A glutamate on a helix of the target, an anti-sigma factor antagonist from Streptosporangiaceae, sits at the heart of this site, with a strand running nearby. Our binder is a nanobody of 126 residues.

Target sequence: MMLRIQITPSDGGISMAVRGDLDMEGSGELRVCVSEALQTYRPGHIDLELSGVAFIDCSGCRTLLWVQRRMRGRGGTATVVRPSSLVLRLLRLLEFDHELTIRSTSEDTTSVSLEAKPGLN

Starting nanobody: EVQLVESGGGVVQPGGSLRLSCAASGFTFSRSAMYWYRQAAGIERELIASIYDPDSIFYVKSVKGRFTISRDNSENTMYLQMNSLRAEDTGLYYCAKPISTDKIVEYYGASSMNYWGQGTLVTVSS

Predicted starting complex, target first:
């Protein structure tokens, strides 16, 4: 199953919306796409928007770290945005959450957001 | 002018091997992801493998373990080593290069590619 990746350029960065499975196959697709996007856009920052990622395994999680490390090597940054509860739990199990920058919710004004319920992990 | 020229196609029996080449010119080869697509009769072109560098390689499940993509940036050439060929691998094989743009881009299927070779035919028959 092919990943679907939509890139939206913005001031100084890009957002990469990923849909599909981040398994070994999807990880390869993401790596090629990121490498080419870095050459095309020269972004200072990447948002990896993962709300469309239903499944992830260790290969996928390592690939998220790979993206962050690749951005760091270029003097930039990366953020994992809107990971599912499954994705977030696996990242925490692997202890990747302390190296990755993660934004689990929108900054929109939803006042009773998921951030207020600590038992959702 | 971007040019992509495939070669190495032919007729082979199931279980056989072929090595495809894509000679590239007209752009900085080492800075572009390169893609292999195939097209069986009556269906859309499908991506089968892609490469940017040794850490950035993709294969579809149906070819993983049987096909090896590689590139030689000093020769501006991409390769596809195809082993353990099956009848369903029959088709026209294309190399492709994506559009470079500052607009919103969807990386999905053949619609993301702007530069194509003419293709090389692979026939796997008993």
């Amino acid at each position: 199953m092919m990943l679907r990746i939509q890139i939206t350029p913005s001031d100084g960065g890009i957002s990469m919306a990923v849909r599909g499975d981040l398994d070994m196959e999807g990880s390869g697709e993401l790596r090629v796409c990121v490498s080419e996007a870095l050459q095309t856009y020269r972004p200072g920052h990447i948002d990896l928007e993962l709300s469309g990622v239903a499944f992830i395994d260790c290969s996928g999680c390592r690939t998220l770290l790979w993206v962050q490390r690749r951005m760091r090597g270029r003097g930039g940054t990366a953020t994992v945005v809107r990971p599912s509860s499954l994705v977030l739990r696996l990242l925490r199990l692997l202890e990747f959450d302390h190296e990755l920058t993660i934004r689990s919710t929108s900054e929109d004004t939803t006042s009773v957001s998921l951030e207020a319920k600590p038992g959702l992990n | 002018e971007v040019q992509l020229v495939e070669s190495g196609g032919g007729v082979v029996q199931p279980g056989g091997s072929l090595r495809l080449s894509c000679a590239a010119s007209g752009f900085t080869f080492s800075r572009s992801a390169m893609y292999w697509y195939r097209q069986a009769a009556g269906i859309e072109r499908e991506l089968i493998a892609s490469i940017y560098d040794p850490d950035s390689i993709f294969y579809v499940k149906s070819v993983k373990g049987r096909f090896t993509i590689s590139r030689d940036n000093s020769e501006n050439t991409m390769y596809l080593q195809m082993n353990s060929l099956r009848a369903e691998d029959t088709g026209l094989y294309y190399c492709a290069k994506p559009i470079s743009t500052d607009k919103i881009v969807e990386y999905y299927g053949a619609s993301s590619m702007n530069y194509w070779g003419q293709g090389t035919l692979v026939t796997v028959s008993s």

That glutamate is the target's Glu36, counting sequentially along each chain, with no antibody numbering scheme. All structures and binding effects here are predictions from modelled interfaces, not measurements. Each mutant is made from the running best and compared with it.

## Y52D

The binder's Tyr52, in CDR2, rests against the target's Ser35 and Glu36. Does Y52D help or hurt predicted binding?

It hurts badly, and no reliable pose emerges. Losing the ring and bringing a negative charge near Glu36 probably both contribute.

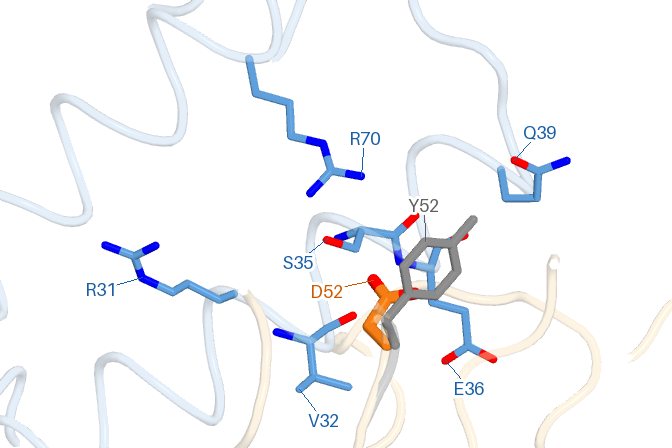
Y52D is laid onto the earlier pose, with the old side chain gray, the new one orange, and target residues, including Ser35 and Glu36, blue. These views use one predicted model apiece and draw its polar contacts as dashes; the discussion ignores those that don't recur across predictions.

## S100G

Ser100, in the binder's CDR3, only grazes the target's Thr40. Would you say S100G hurts or helps?

It hurts predicted binding severely, leaving no dependable pose. So faint a contact hardly explains this, though glycine may make the loop too flexible.

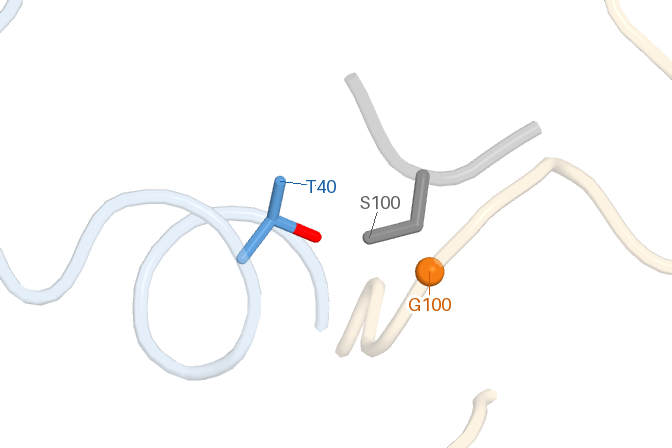
S100G is overlaid on the earlier pose beside the target's Thr40.

## F58V

Consider F58V, in CDR2, where the binder's ring lies against the target's Met2, Glu25, Gly28 and Glu29. Does it raise, lower or preserve predicted binding?

It lowers it sharply, and the pose becomes uncertain. A helical glycine leaves a shallow surface that a ring can cover and valine probably cannot.

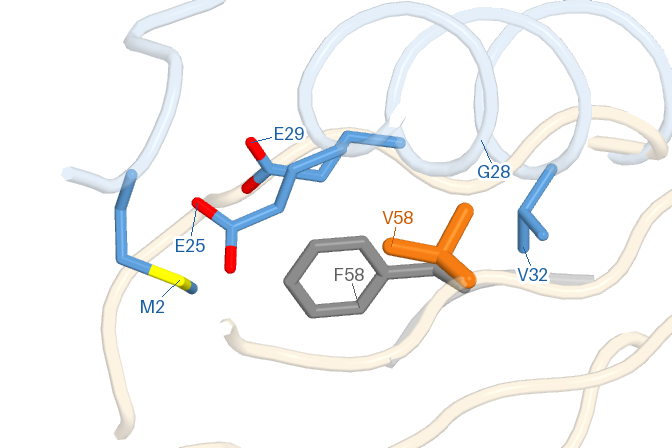
F58V is overlaid on the earlier pose near the target's Met2, Glu25, Gly28 and Glu29.

## F58K

The binder's Phe58 touches acidic target residues, Glu25 and Glu29. Does a positive charge, through F58K, help or hurt?

It hurts modelled binding greatly, with no convincing pose. Any attraction from a flexible lysine apparently cannot replace the ring's packing.

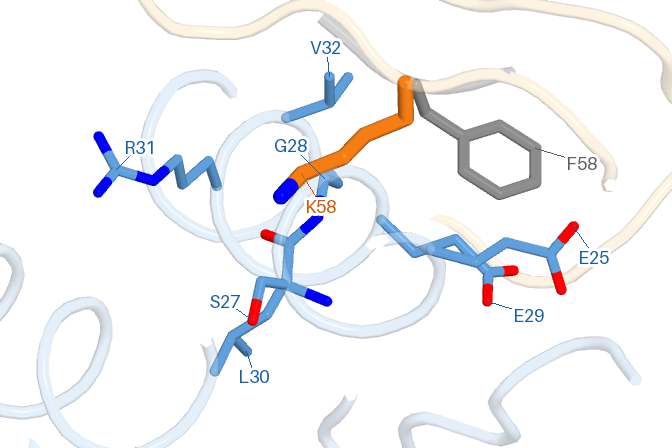
F58K is placed on the earlier pose near the target's Glu25, Gly28 and Glu29.

## Y107A

The binder's Tyr107, in CDR3, forms a backbone-to-backbone hydrogen bond with the target's Ile5 and nestles against its Ile7 and Cys33. Do you expect Y107A to hurt or help?

It hurts predicted binding heavily, and no trustworthy pose remains. Alanine could still make the backbone bond, so the missing side chain is the likely cause.

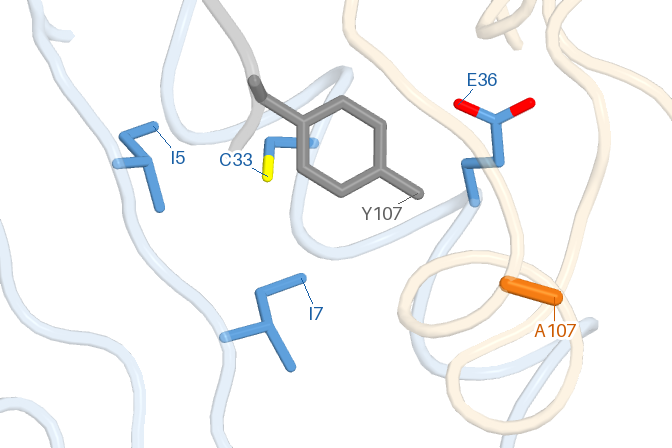
Y107A is overlaid on the earlier pose with the target's Ile5, Ile7 and Cys33.

## D55T

Consider D55T, in CDR2, where the binder's Asp55 has a backbone hydrogen bond with the target's Arg31. Is computed binding raised, lowered or preserved?

It is lowered a long way, without a reliable pose. Aspartate may support the loop's turn or complement the arginine's charge, but the contact alone does not tell us.

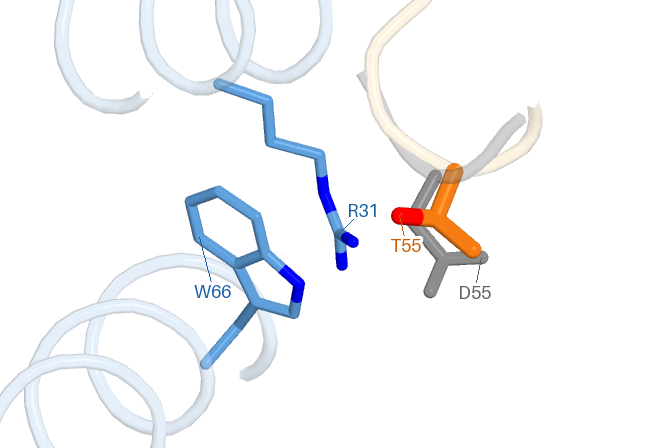
D55T is placed on the earlier pose beside the target's Arg31 and Trp66.

## F58L

Return to the binder's Phe58, lying over the target's Met2, Glu25, Gly28 and Glu29. Does F58L, which keeps a sizeable hydrophobic side chain, help or hurt?

It hurts predicted binding badly, leaving the pose in doubt. Hydrophobicity seems insufficient here without the flat aromatic shape.

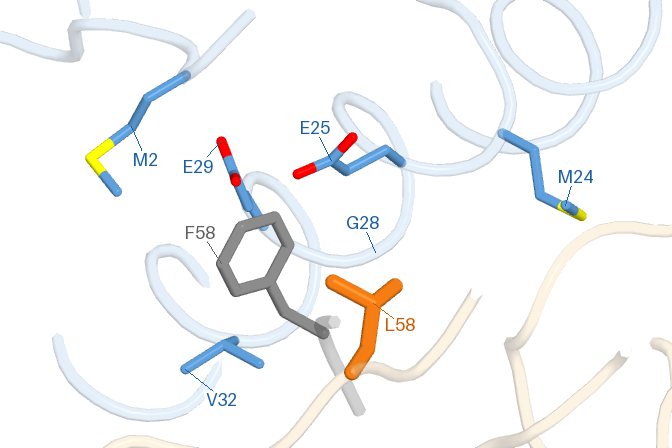
F58L is shown with the target's Met2, Glu25, Gly28 and Glu29.

## E106H

The binder's Glu106, in CDR3, makes a salt bridge with the target's Arg4 and touches its Gln6. Would you say E106H hurts or helps?

Neither: predicted binding is about the same, and the starting design remains the running best. Histidine keeps the Gln6 contact but loses the bridge, and the binder's Pro98 loses its packing against the target's Glu36. The bridge seems to add little, as is common near solvent.

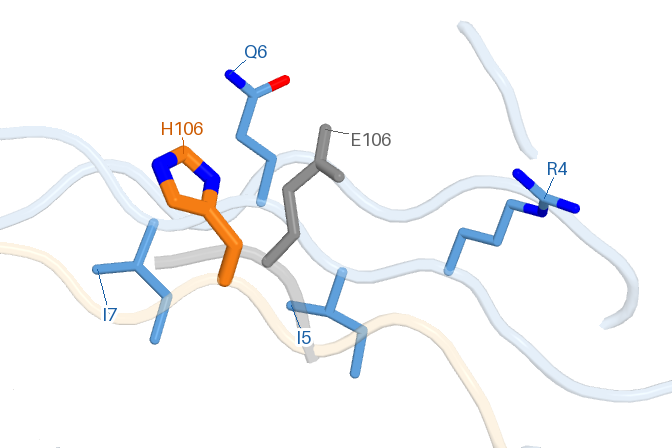
E106H is shown beside the target's Arg4 and Gln6.

## Y52F

Consider Y52F, which removes the hydroxyl from the binder's ring beside the target's Ser35 and Glu36. Does it raise, lower or preserve predicted binding?

It raises it, and this mutant becomes the running best. Phe52 keeps those contacts and adds the target's Gln39, suggesting that the ring is the useful part. The gain comes despite the binder losing its Glu106 salt bridge and the packing of Pro98 and Tyr108.

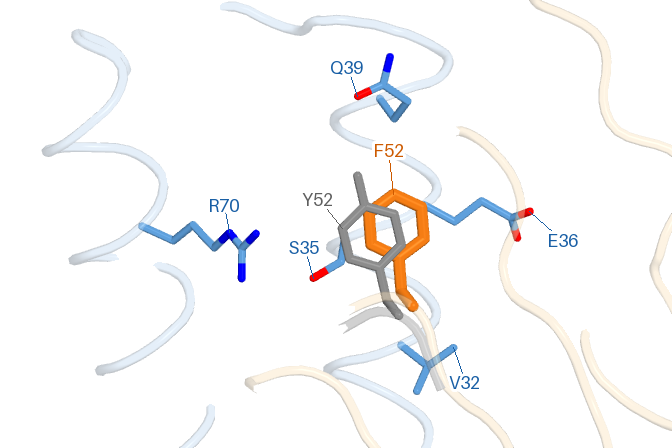
Y52F is shown with the target's Ser35, Glu36 and Gln39.

## F58Y

In the running best, the binder's Phe58 covers the target's Glu25, Gly28 and Glu29. Does adding a hydroxyl, through F58Y, help or hurt?

It hurts modelled binding. Tyrosine keeps the packing and hydrogen-bonds to Glu29. Elsewhere, the binder's Ile104 gains contact with the target's Tyr41, while the binder's Ser32 loses its hydrogen bond to the target's Glu36. The new bond may not repay the cost of stripping water from the hydroxyl.

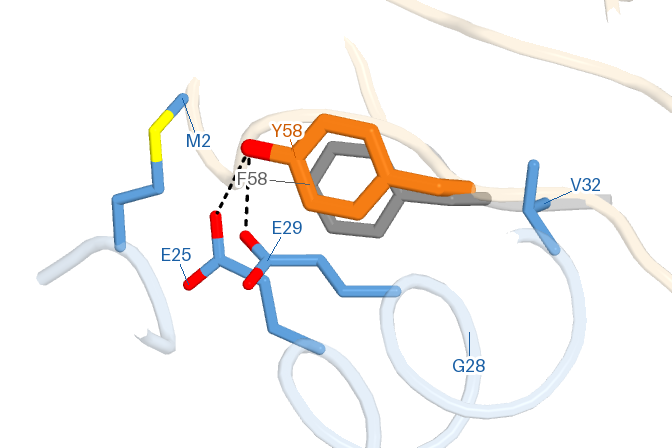
F58Y is shown against the target's Glu25, Gly28 and Glu29.

## I57N

The binder's Ile57, in CDR2, merely brushes the target's Gly28 and Val32. Do you expect I57N to hurt or help?

It hurts predicted binding greatly. Asparagine brushes the same residues, and although CDR3 gains contacts, the binder's Ser32 loses its bond to the target's Glu36. These changes hardly explain so large a drop; isoleucine may support CDR2 from within.

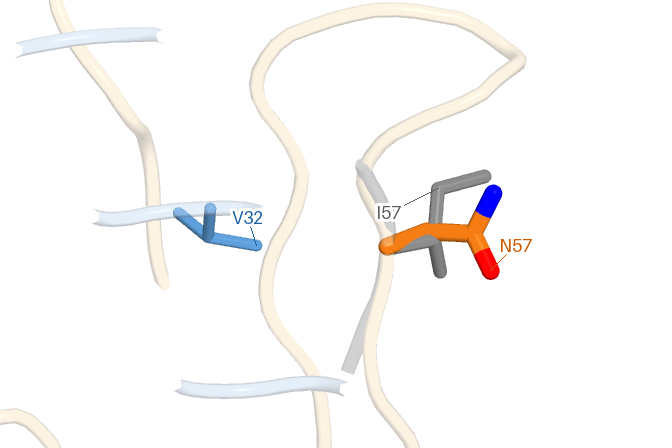
I57N is shown near the target's Val32.

## S32N

Consider S32N, in CDR1, where the binder's serine hydrogen-bonds to the target's Glu36. Is predicted binding raised, lowered or preserved?

It is lowered. Asparagine scarcely meets Glu36, perhaps because it is too long for that bond's geometry. The loss apparently outweighs new contacts from the binder's Glu106 and Tyr108 to the target's Arg4 and Glu29, respectively.

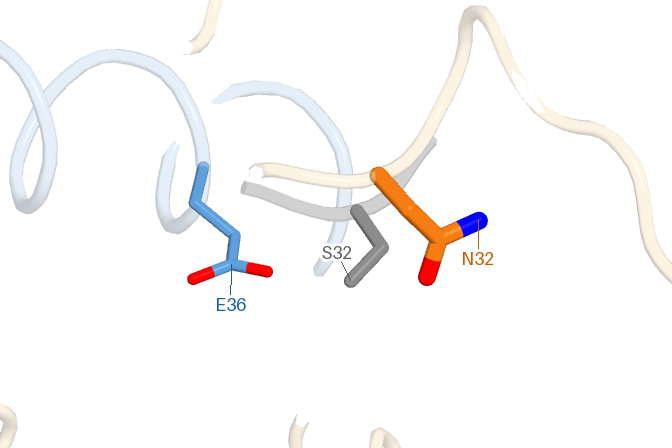
S32N is shown beside the target's Glu36.

## S100M

The binder's Ser100 now lightly touches the target's Glu36 and Thr40. Does S100M help or hurt?

It helps predicted binding greatly and joins Y52F in the running best. Methionine packs against the target's Ile7, Glu36, Ala37, Thr40 and Tyr41. Its long, flexible, nonpolar side chain probably fills a hollow between strand and helix that serine and glycine leave empty.

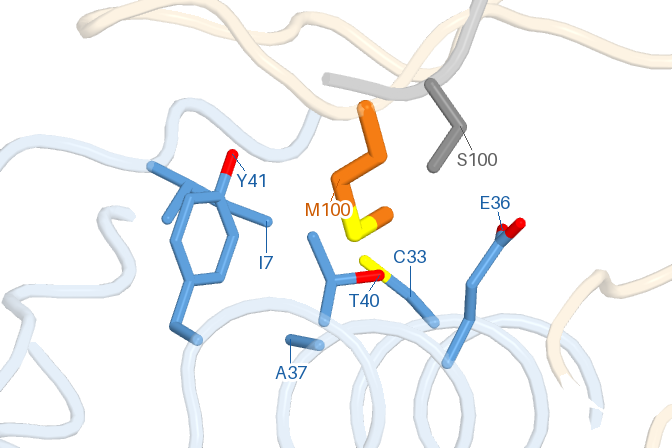
S100M is shown among the target's Ile7, Glu36, Ala37, Thr40 and Tyr41.

## P98I

The binder's Pro98, in CDR3, makes only glancing contact with the target's Glu36. Would you say P98I hurts or helps?

It helps computed binding and is carried forward. Isoleucine also just grazes Glu36, and the binder's Tyr107 loses its packing against the target's Cys33, so the contacts do not explain the gain. Replacing proline may let the loop settle more comfortably.

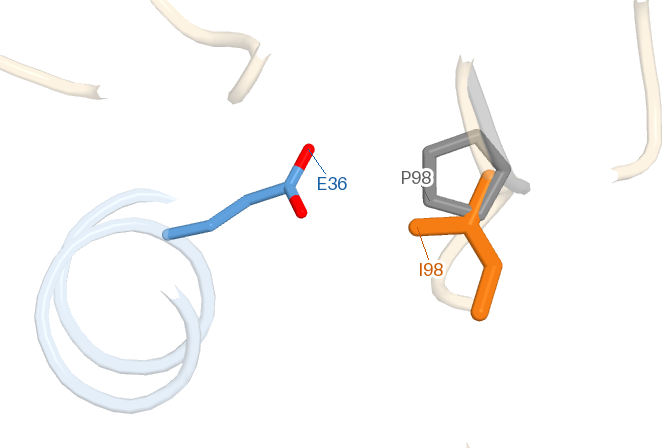
P98I is shown near the target's Glu36.

## I51V

Consider I51V, which shortens a binder residue in CDR2 that hardly reaches the target's Val32. Does it raise, lower or preserve predicted binding?

It roughly preserves it, and the running best keeps Ile51. Valine makes the same faint contact, so the extra carbon seems to matter little.

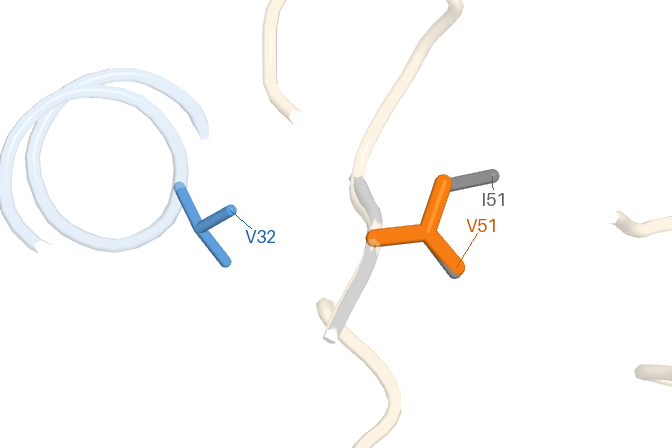
I51V is shown near the target's Val32.

## F58P

The binder's Phe58 still lies across the target's Glu25, Gly28 and Glu29. Does F58P help or hurt?

It hurts predicted binding severely. Proline makes no lasting target contact, and the pose shifts: the binder's Tyr35 and Phe52 gain contacts while its Arg31, Ser32 and Ala33 lose some. Losing the aromatic ring probably removes an anchor, and proline may also distort the backbone.

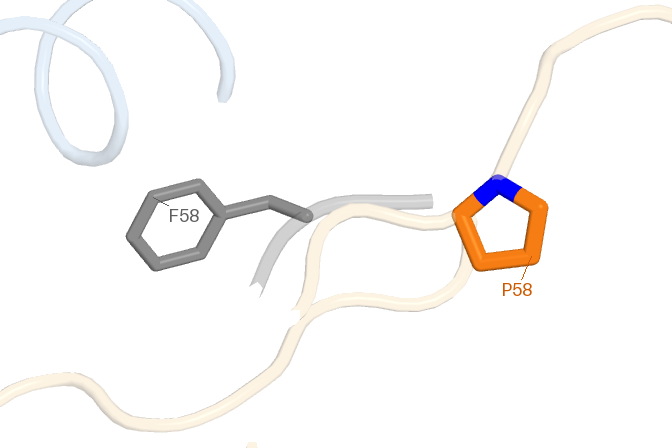
F58P is shown with the old binder laid onto the new pose and no target residue close enough to draw.

## What this target wants

The best design carries Y52F, S100M and P98I, and is predicted to bind far better than the start, with a confidently modelled interface.

Its sequence: EVQLVESGGGVVQPGGSLRLSCAASGFTFSRSAMYWYRQAAGIERELIASIFDPDSIFYVKSVKGRFTISRDNSENTMYLQMNSLRAEDTGLYYCAKIIMTDKIVEYYGASSMNYWGQGTLVTVSS

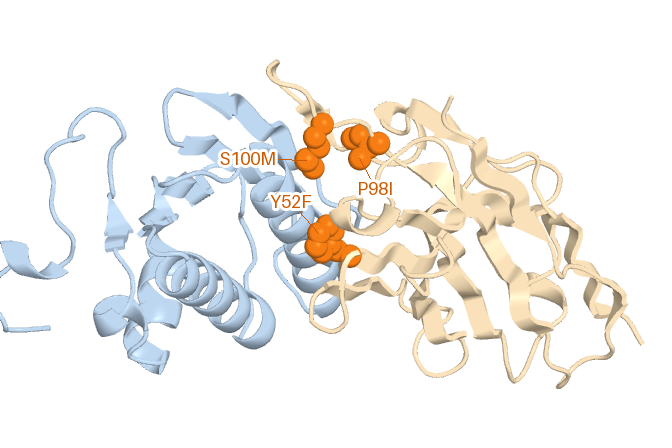
The whole final complex shows the target in pale blue and the binder in pale orange, with side chains that differ from the start as orange spheres.

So what do the predictions favor? They favor phenylalanine at binder positions 52 and 58, lying against the target's helix, and a long nonpolar side chain, methionine, at 100, reaching between helix and strand. They also favor a small hydrogen-bonding serine at binder position 32, facing the target's Glu36, and tyrosine at 107, where CDR3 pairs with the target's strand.

In the binder's loops, the predictions prefer Asp55, Ile57 and Ile98, perhaps for the shapes they support, and tolerate valine at 51 and histidine at 106. They argue against aspartate at 52, glycine at 100, asparagine at 32 or 57, and every replacement tried for Phe58, even a tyrosine that adds a hydrogen bond.